# Side-chain edits at the interface between a nanobody and a RelE/StbE-family toxin

## The target and its site

The target was a type II toxin-antitoxin system mRNA interferase toxin of the RelE/StbE family, from the Microgenomates group; the sequence used may be one domain of it. Toxins of this family typically stop growth by cutting messenger RNA. The structures and binding effects described below were all computed; none was measured.

Target sequence: MIRIKRAGEFDQLLDVIAKNDLEMFDLVNAKIKLFKKNPNDTRLDNHPLKRRMRGKWAFSITEDIRIVYIWQGEKRVRFLNIGPHSKVYSRAD

The binder was a nanobody, numbered sequentially along the chain shown.

Starting binder sequence: QVQLVESGGGLVQAGGSLRLSCAASGFTEPIENVYWYRQAPGKEREWVAAIIMTFGKIEYADSVKGRFTISRDNAKNTVYLQMNSLKPEDTAVYYCYVFWETHYWGQGTQVTVSA

Computed backbone of the complex, before any changes:
């Protein structure tokens, strides 16, 4: 199974979801479970990012909501950010 | 097997107190981030309180702030919700939820506050 670490920004954004949108929170957690089992599951649309985001990866929670992450080893990742793709893909980091 | 068990619910008069427990077993690491939710009859499940160890924060919904206190016992892998000054509108099934590494809901514990 993939081991997941989390940046503080990711946890802060996830906390906002947990408090305000339980349905989304459940979906986020279900997709993370799927990612841990198989990051290549086609439902995730998991892919490397390009240009300013090169070296980072993303997978889908919904058609719009993404988790952005990096690999830190063969079976280890760090979740960096979660949010609408227009927002997370436009960030400098 | 991974399991969350809520306990401590019951019937209490308005102004009374209860302490809920969320006991975790089968986890490979201590539970770090725990959310309490409640669901009253005919309503959506709503957030009540959280303890978020990853950035050292304890938070409460406005409706329970000052009356409810969340705490943790790492040795028992258990989180508590102390509920004081209970009101009839606090009547609900209370659930704990652990999000880290996988998501788990407990089965819920009923809290009933009579006028």

The site lay mostly on target helices, with a contribution from nearby strands. Nonpolar residues (F10, L14, A18, L22, F25, I32, F79) were interspersed with acidic ones (D11, D15, D26) and basic ones (R6, K19, K33, K36). A binder therefore had to cover greasy surface while matching charges around it. In the starting model, the binder's framework residue Y37 hydrogen-bonded to the backbone of target A18 and rested against L22, while its three loops covered the rest.

## CDR2 and CDR3 against the helices

The first mutant combined T54Y in CDR2 with T102D in CDR3. In the starting binder, T54 hydrogen-bonded to target D11, and T102 made only slight contact with K33. For the T54Y/T102D variant, the predicted strength of binding shrank, so the starting design remained the baseline. The model did not place the mutant with confidence, so its contacts could not be read and offered no explanation.

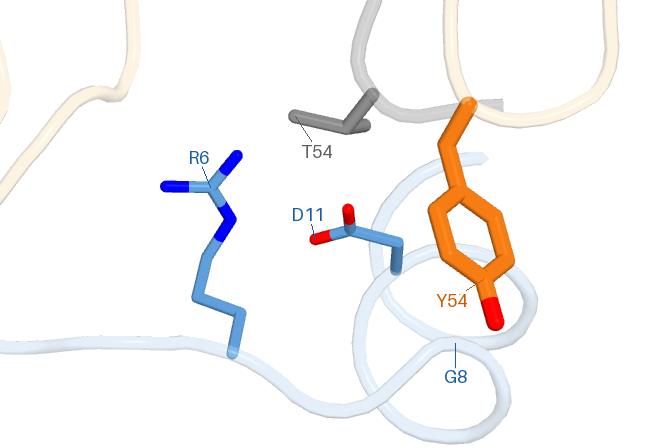
Close-up of the T54Y edit near target residues R6, G8 and D11, with the old side chain in gray, the new one in orange and the target's residues in blue. Only one of the repeated predictions is pictured each time, with dashes for its possible hydrogen bonds; the description keeps to bonds found in a majority of the models.

The next mutant carried Y35W, T54V, F99I and E101W. Y35, in CDR1, hydrogen-bonded to D15 and lay against A18 and F25; T54 bonded to D11; F99 covered R6, L14, F25 and N29; E101 sat at the margin near K36. The annotation for this mutant was "probably a worse binder", and the baseline was kept. Again no reliable pose emerged, and with four edits made together the blame could not be assigned.

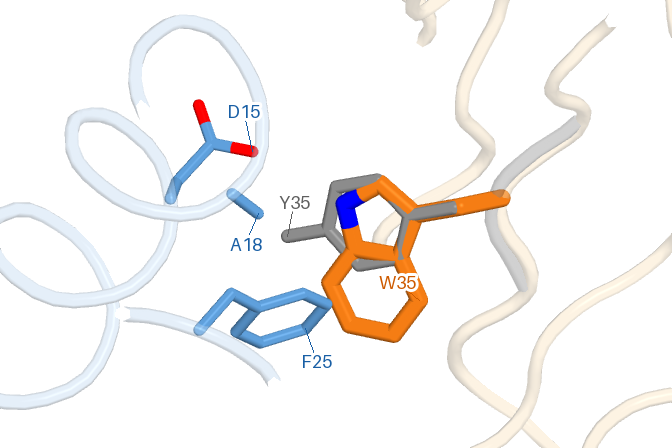
Close-up of the Y35W edit near target residues D15, A18 and F25, with the variant laid onto the earlier design's pose.

F99I was then made alone, replacing the phenylalanine that covered R6, L14, F25 and N29. It was F99I whose consequences for binding were computed here: predicted binding improved, and the mutant became the new baseline. I99 still met L14 and F25. Elsewhere, N33 gained a hydrogen bond to D11, the backbone of W100 gained one to R6, and E101 came up against R3. A smaller but still nonpolar side chain may have kept the greasy contact while letting its neighbors settle better.

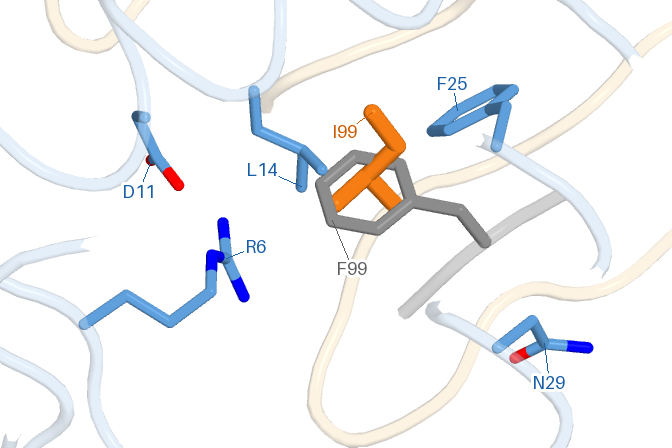
Close-up of the F99I edit near target residues R6, D11, L14, F25 and N29.

Y97W changed another CDR3 aromatic, which in the new baseline lay against F25. As we read it, Y97W was a predicted gain for binding, and it was carried forward. W97 reached both F25 and N29, and R45 formed a salt bridge with D26, although I99, T102 and W105 lost contacts with F25, K33 and L22 respectively. The larger aromatic surface was a plausible reason for the gain.

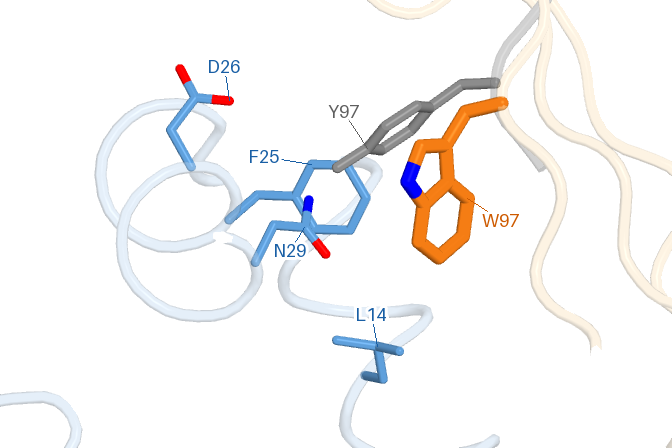
Close-up of the Y97W edit near target residues L14, F25, D26 and N29.

## The acidic patch and its surroundings

I52N placed a polar amide in CDR2 where isoleucine had made marginal contact with D15 and K19. For the I52N variant, the strength of binding was predicted to shrink greatly, and the baseline stood. This happened even though N52 hydrogen-bonded to D11 and W100 gained contacts with I4, R6 and F10. Y35 lost its contact with K19, and R45 its salt bridge with D26. The likely inference is that one new polar contact did not repay the loss of a nonpolar side chain here.

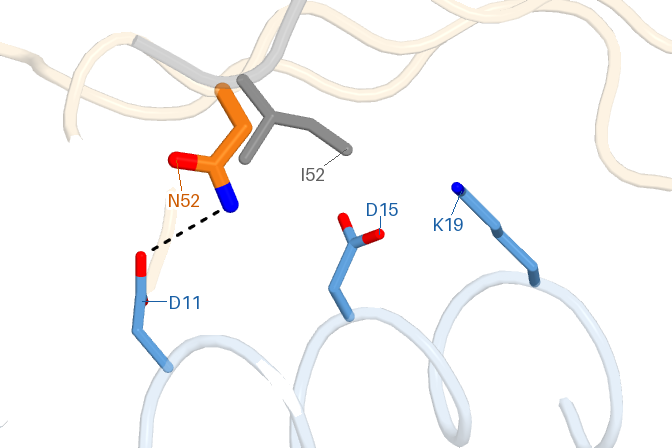
Close-up of the I52N edit near target residues D11, D15 and K19.

N33R changed the CDR1 asparagine that hydrogen-bonded to D11. The annotation for N33R was "probably a much worse binder", and it was not adopted. An arginine beside an acidic residue looks attractive on charge alone, but the model gave no dependable pose, so the cause stayed open.

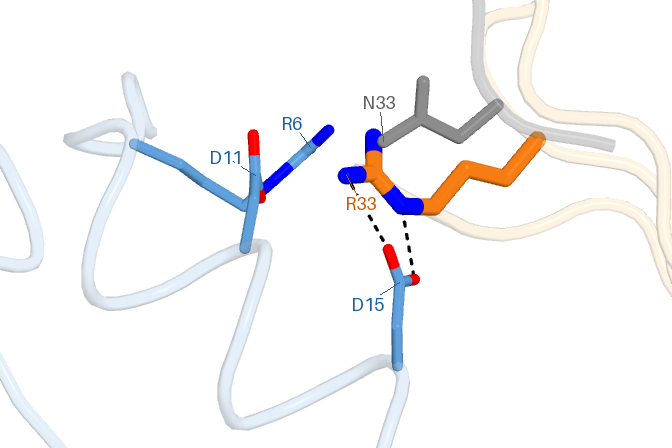
Close-up of the N33R edit near target residues R6, D11 and D15.

The following mutant joined Y35N, I52V, E101L and T102N. In the baseline, Y35 hydrogen-bonded to D15 and lay against D15, A18 and K19; I52 made marginal contact with D15 and K19; E101 formed a salt bridge with R3; and T102 rested on K36. It was this set whose consequences for binding were modeled here: predicted binding worsened severely, leaving the baseline unchanged. The new contacts could not be read with confidence. Losing the ring at 35 and the charge at 101 may both have hurt, but the edits were not separated.

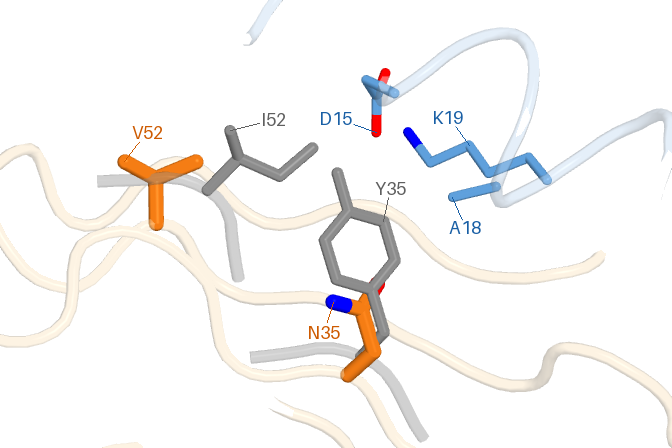
Close-up of the Y35N and I52V edits near target residues D15, A18 and K19, with the variant laid onto the earlier design's pose.

T54V and E101D came together next. T54 bonded to and lay against D11, while E101 held its salt bridge with R3. As we read it, the pair was a large predicted loss for binding, and it was set aside. The pose was again uncertain. Aspartate keeps the negative charge but is shorter than glutamate, so it may have reached R3 less well; the share due to T54V is unknown.

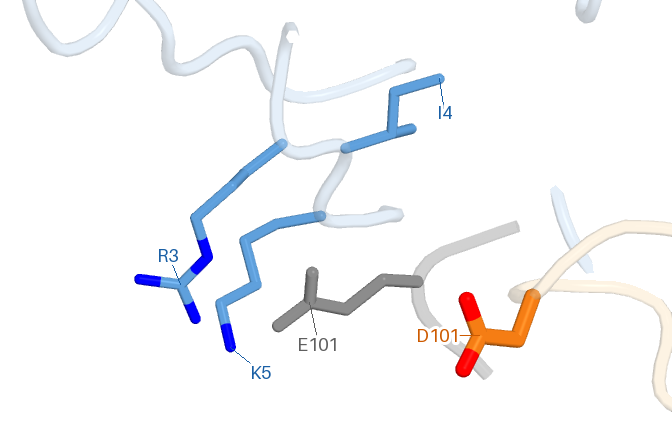
Close-up of the E101D edit near target residues R3, I4 and K5, with the variant laid onto the earlier design's pose.

## The CDR2 tip and the F25 surface

F55L and T102Y were combined in the next mutant. F55 lay against G8, D11 and Q12, and T102 against K36. For the F55L/T102Y variant, the strength of binding was predicted to grow, and both edits entered the baseline. L55 kept D11 and Q12 but gave up G8, and Y102 still covered K36. New salt bridges linked E29 to K5 and K57 to D15. These pairings of opposite charge may have contributed, though neither edit could be credited alone.

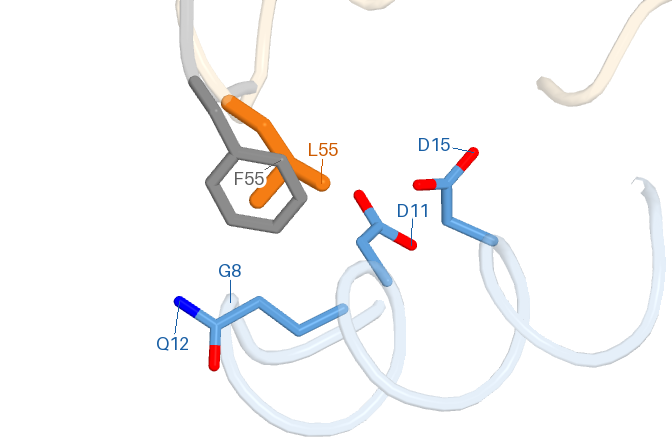
Close-up of the F55L edit near target residues G8, D11, Q12 and D15.

W97Y put tyrosine back at the position that now held tryptophan against F25 and N29. The annotation for W97Y was "probably a worse binder", so W97 stayed. Y97 touched the same residues and added a hydrogen bond to N29, and W105 gained contacts with L22 and D26. In exchange, R45 lost its salt bridge with D26 and I99 its contact with R6. This mixed picture did not settle the reason.

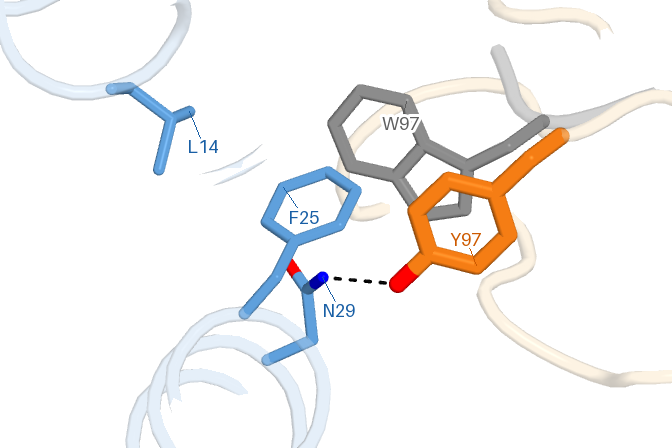
Close-up of the W97Y edit near target residues L14, F25 and N29.

## CDR1 and position 103

N33K was paired with H103N. In this baseline N33 only grazed R6 and D11, while H103 lay against I32. It was N33K/H103N whose consequences for binding were computed here: predicted binding worsened greatly, and the baseline held. K33 of the binder formed a salt bridge with D11 and a hydrogen bond to its backbone, while N103 moved to the target's own K33. However, T54 lost its hydrogen bond to D11, L55 its contact there, and Y35 its contact with D15. The new charge pairing may simply have displaced contacts that already worked.

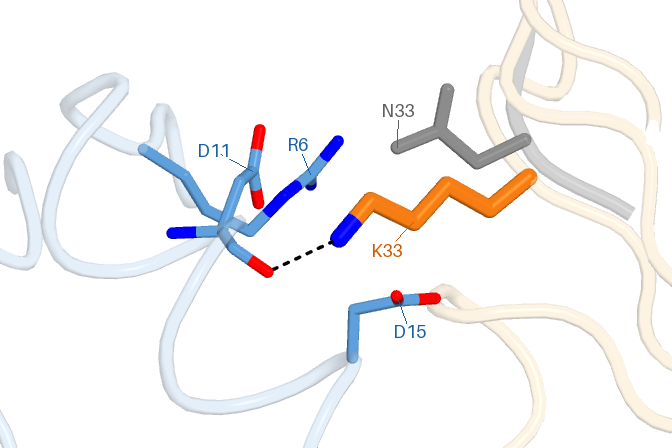
Close-up of the N33K edit near target residues R6, D11 and D15.

Another mutant combined E29F and Y35E, both in CDR1. E29 formed a salt bridge with K5; Y35 hydrogen-bonded to D15 and covered D15, A18 and K19. As we read it, the pair was a large predicted loss for binding, and neither edit was kept. No trustworthy pose was available. A negative glutamate near D15 would be expected to suffer repulsion as well as lacking the tyrosine's ring, but E29F may also have contributed.

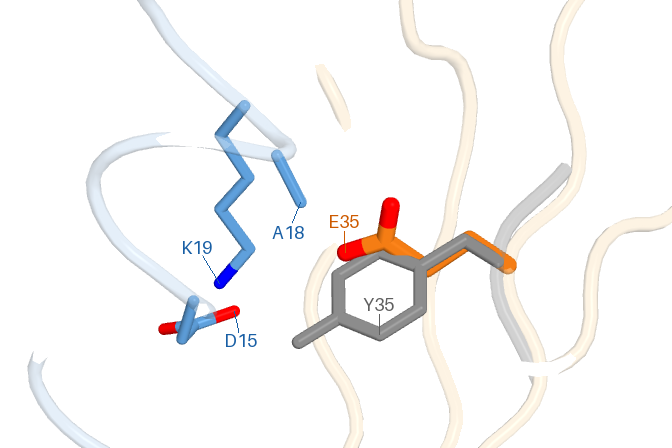
Close-up of the Y35E edit near target residues D15, A18 and K19, with the variant laid onto the earlier design's pose.

N33S and H103R followed, again replacing the asparagine that grazed R6 and D11 and the histidine against I32. For the N33S/H103R variant, the predicted strength of binding shrank sharply, and the baseline was retained. S33 only brushed R6, and R103 sat close to target K33, a pairing of like charges that probably cost binding. Salt bridges from R45 to D26 and from K57 to D15 were lost too.

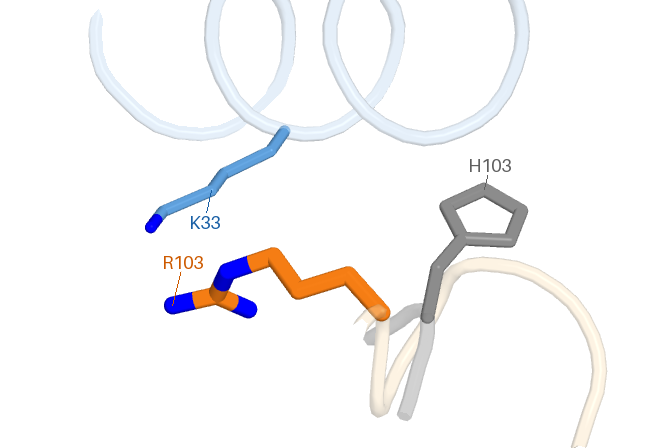
Close-up of the H103R edit near target residue K33, with the old binder laid onto the new pose.

N33R was then made alone in the current baseline, where N33 made slight contact with R6 and D11. The annotation for N33R was "probably a much worse binder", and the edit was dropped. This time the pose was readable: R33 formed a salt bridge with D11 and a hydrogen bond to its backbone. Yet E29 lost K5, Y35 lost K19 and R45 lost D26. Local charge attraction apparently did not make up for contacts lost elsewhere.

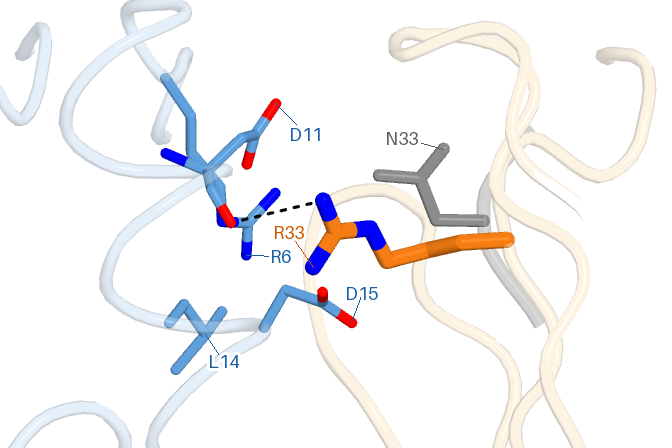
Close-up of the N33R edit near target residues R6, D11, L14 and D15.

## All three loops, and the tryptophan at 100

The next mutant brought together E32D, T54L, W97Y and H103F. E32 barely met R6, T54 bonded to D11, W97 covered F25 and N29, and H103 lay against I32. It was this combination whose consequences for binding were modeled here: predicted binding improved, and all four edits were carried forward. D32 formed a salt bridge with R6; L54 covered R6 and D11; Y97 kept F25 and N29 and hydrogen-bonded to D26 and N29; F103 spread over N29, I32 and K33. Y35 gave up D15 but gained F25. Broader nonpolar and aromatic contact was a likely reason, though no single edit was isolated.

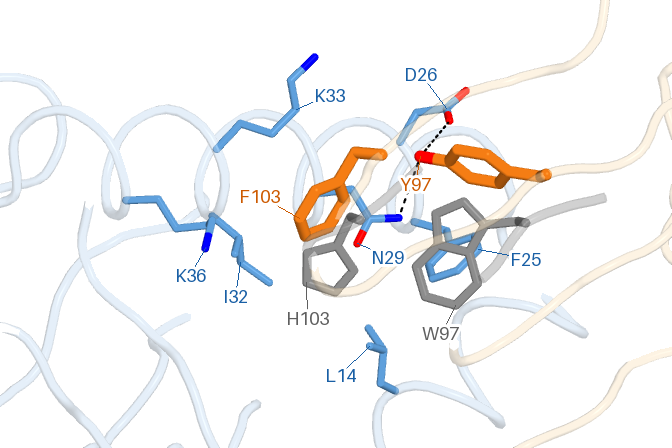
Close-up of the W97Y and H103F edits near target residues L14, F25, D26, N29, I32, K33 and K36.

W100G removed the CDR3 tryptophan that lay across I4, R6, F10, L14, I32 and F79. As we read it, W100G was a large predicted loss for binding, and the baseline kept its tryptophan. G100 barely met R6. Salt bridges from E29 to R3 and K5 appeared, as did a hydrogen bond from Y35 to D15, but these evidently could not replace the lost aromatic surface.

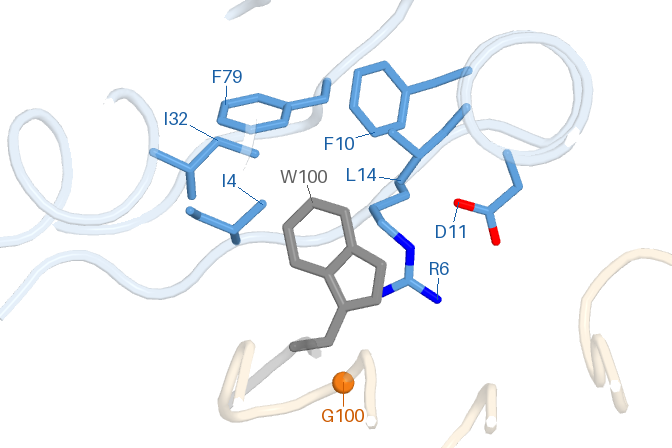
Close-up of the W100G edit near target residues I4, R6, F10, D11, L14, I32 and F79.

Y97W was tried again, now replacing a tyrosine that covered F25 and N29 and hydrogen-bonded to D26 and N29. For the Y97W variant, the strength of binding was predicted to shrink greatly, and Y97 was kept. W97 still covered F25 and N29 but lost both hydrogen bonds. The whole pose shifted, with Y35 and I99 leaving F25 and W100 leaving I4. In these surroundings, tryptophan probably fitted less well than tyrosine.

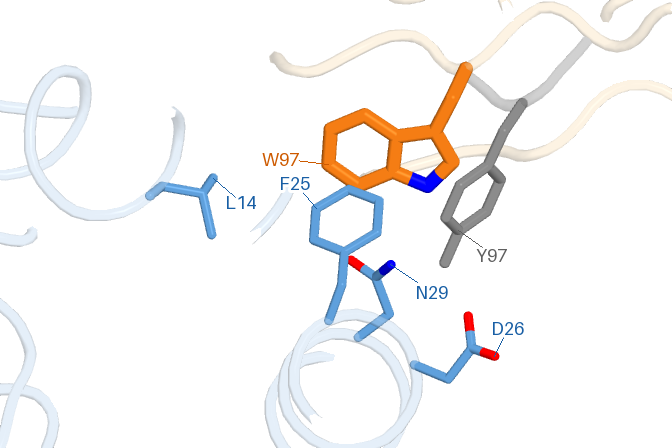
Close-up of the Y97W edit near target residues L14, F25, D26 and N29.

The overall best design was therefore the mutant that had brought in D32, L54, Y97 and F103, on top of the earlier I99, L55 and Y102. Its binding was predicted to be far better than that of the starting binder, with a confidently modeled interface.

Final binder sequence: QVQLVESGGGLVQAGGSLRLSCAASGFTEPIDNVYWYRQAPGKEREWVAAIIMLLGKIEYADSVKGRFTISRDNAKNTVYLQMNSLKPEDTAVYYCYVIWEYFYWGQGTQVTVSA

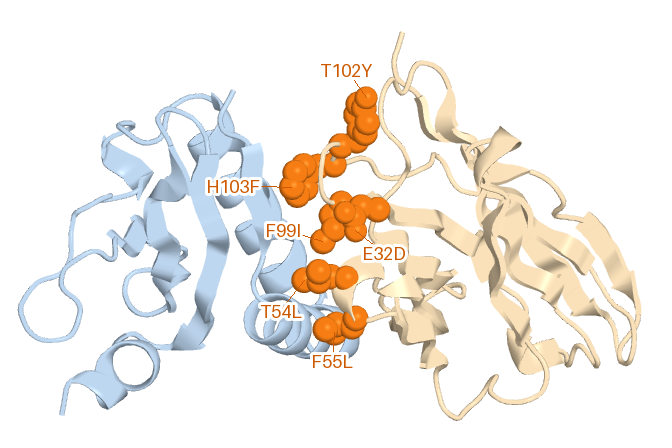
The whole final complex, with the target in pale blue, the binder in pale orange and the side chains that differ from the starting binder as orange spheres.

## What this target wants from a binder

The predictions favored a broad aromatic and nonpolar core, with charges matched around it. The clearest requirement was tryptophan at binder position 100, spread over I4, F10, L14, I32 and F79; glycine there was heavily penalized. Position 97 called for an aromatic against F25 and N29, but the choice depended on its surroundings: tryptophan was favored early, tyrosine in the final design. Isoleucine at 99 was favored over phenylalanine when tested alone.

In CDR2, position 52 favored a nonpolar side chain over asparagine. Leucines at 54 and 55 suited the surface around G8, D11 and Q12, though each arrived with other edits. Phenylalanine at 103, also part of a combination, covered I32 and K33, whereas arginine there faced the like charge of K33.

In CDR1, N33 was best left alone. Arginine failed by itself in two baselines, and lysine and serine failed in pairs, so a salt bridge to D11 was no guarantee of a gain. Y35 also seemed worth keeping, and a negative charge there, near D15, worth avoiding, although its replacements were tested only alongside other edits. The same doubt applies to E101, whose replacements all appeared in losing combinations, and to D32, whose salt bridge with R6 came in a winning one. Framework contacts from Y37, R45, W47 and W105 were never edited, so their importance remains an inference from the model.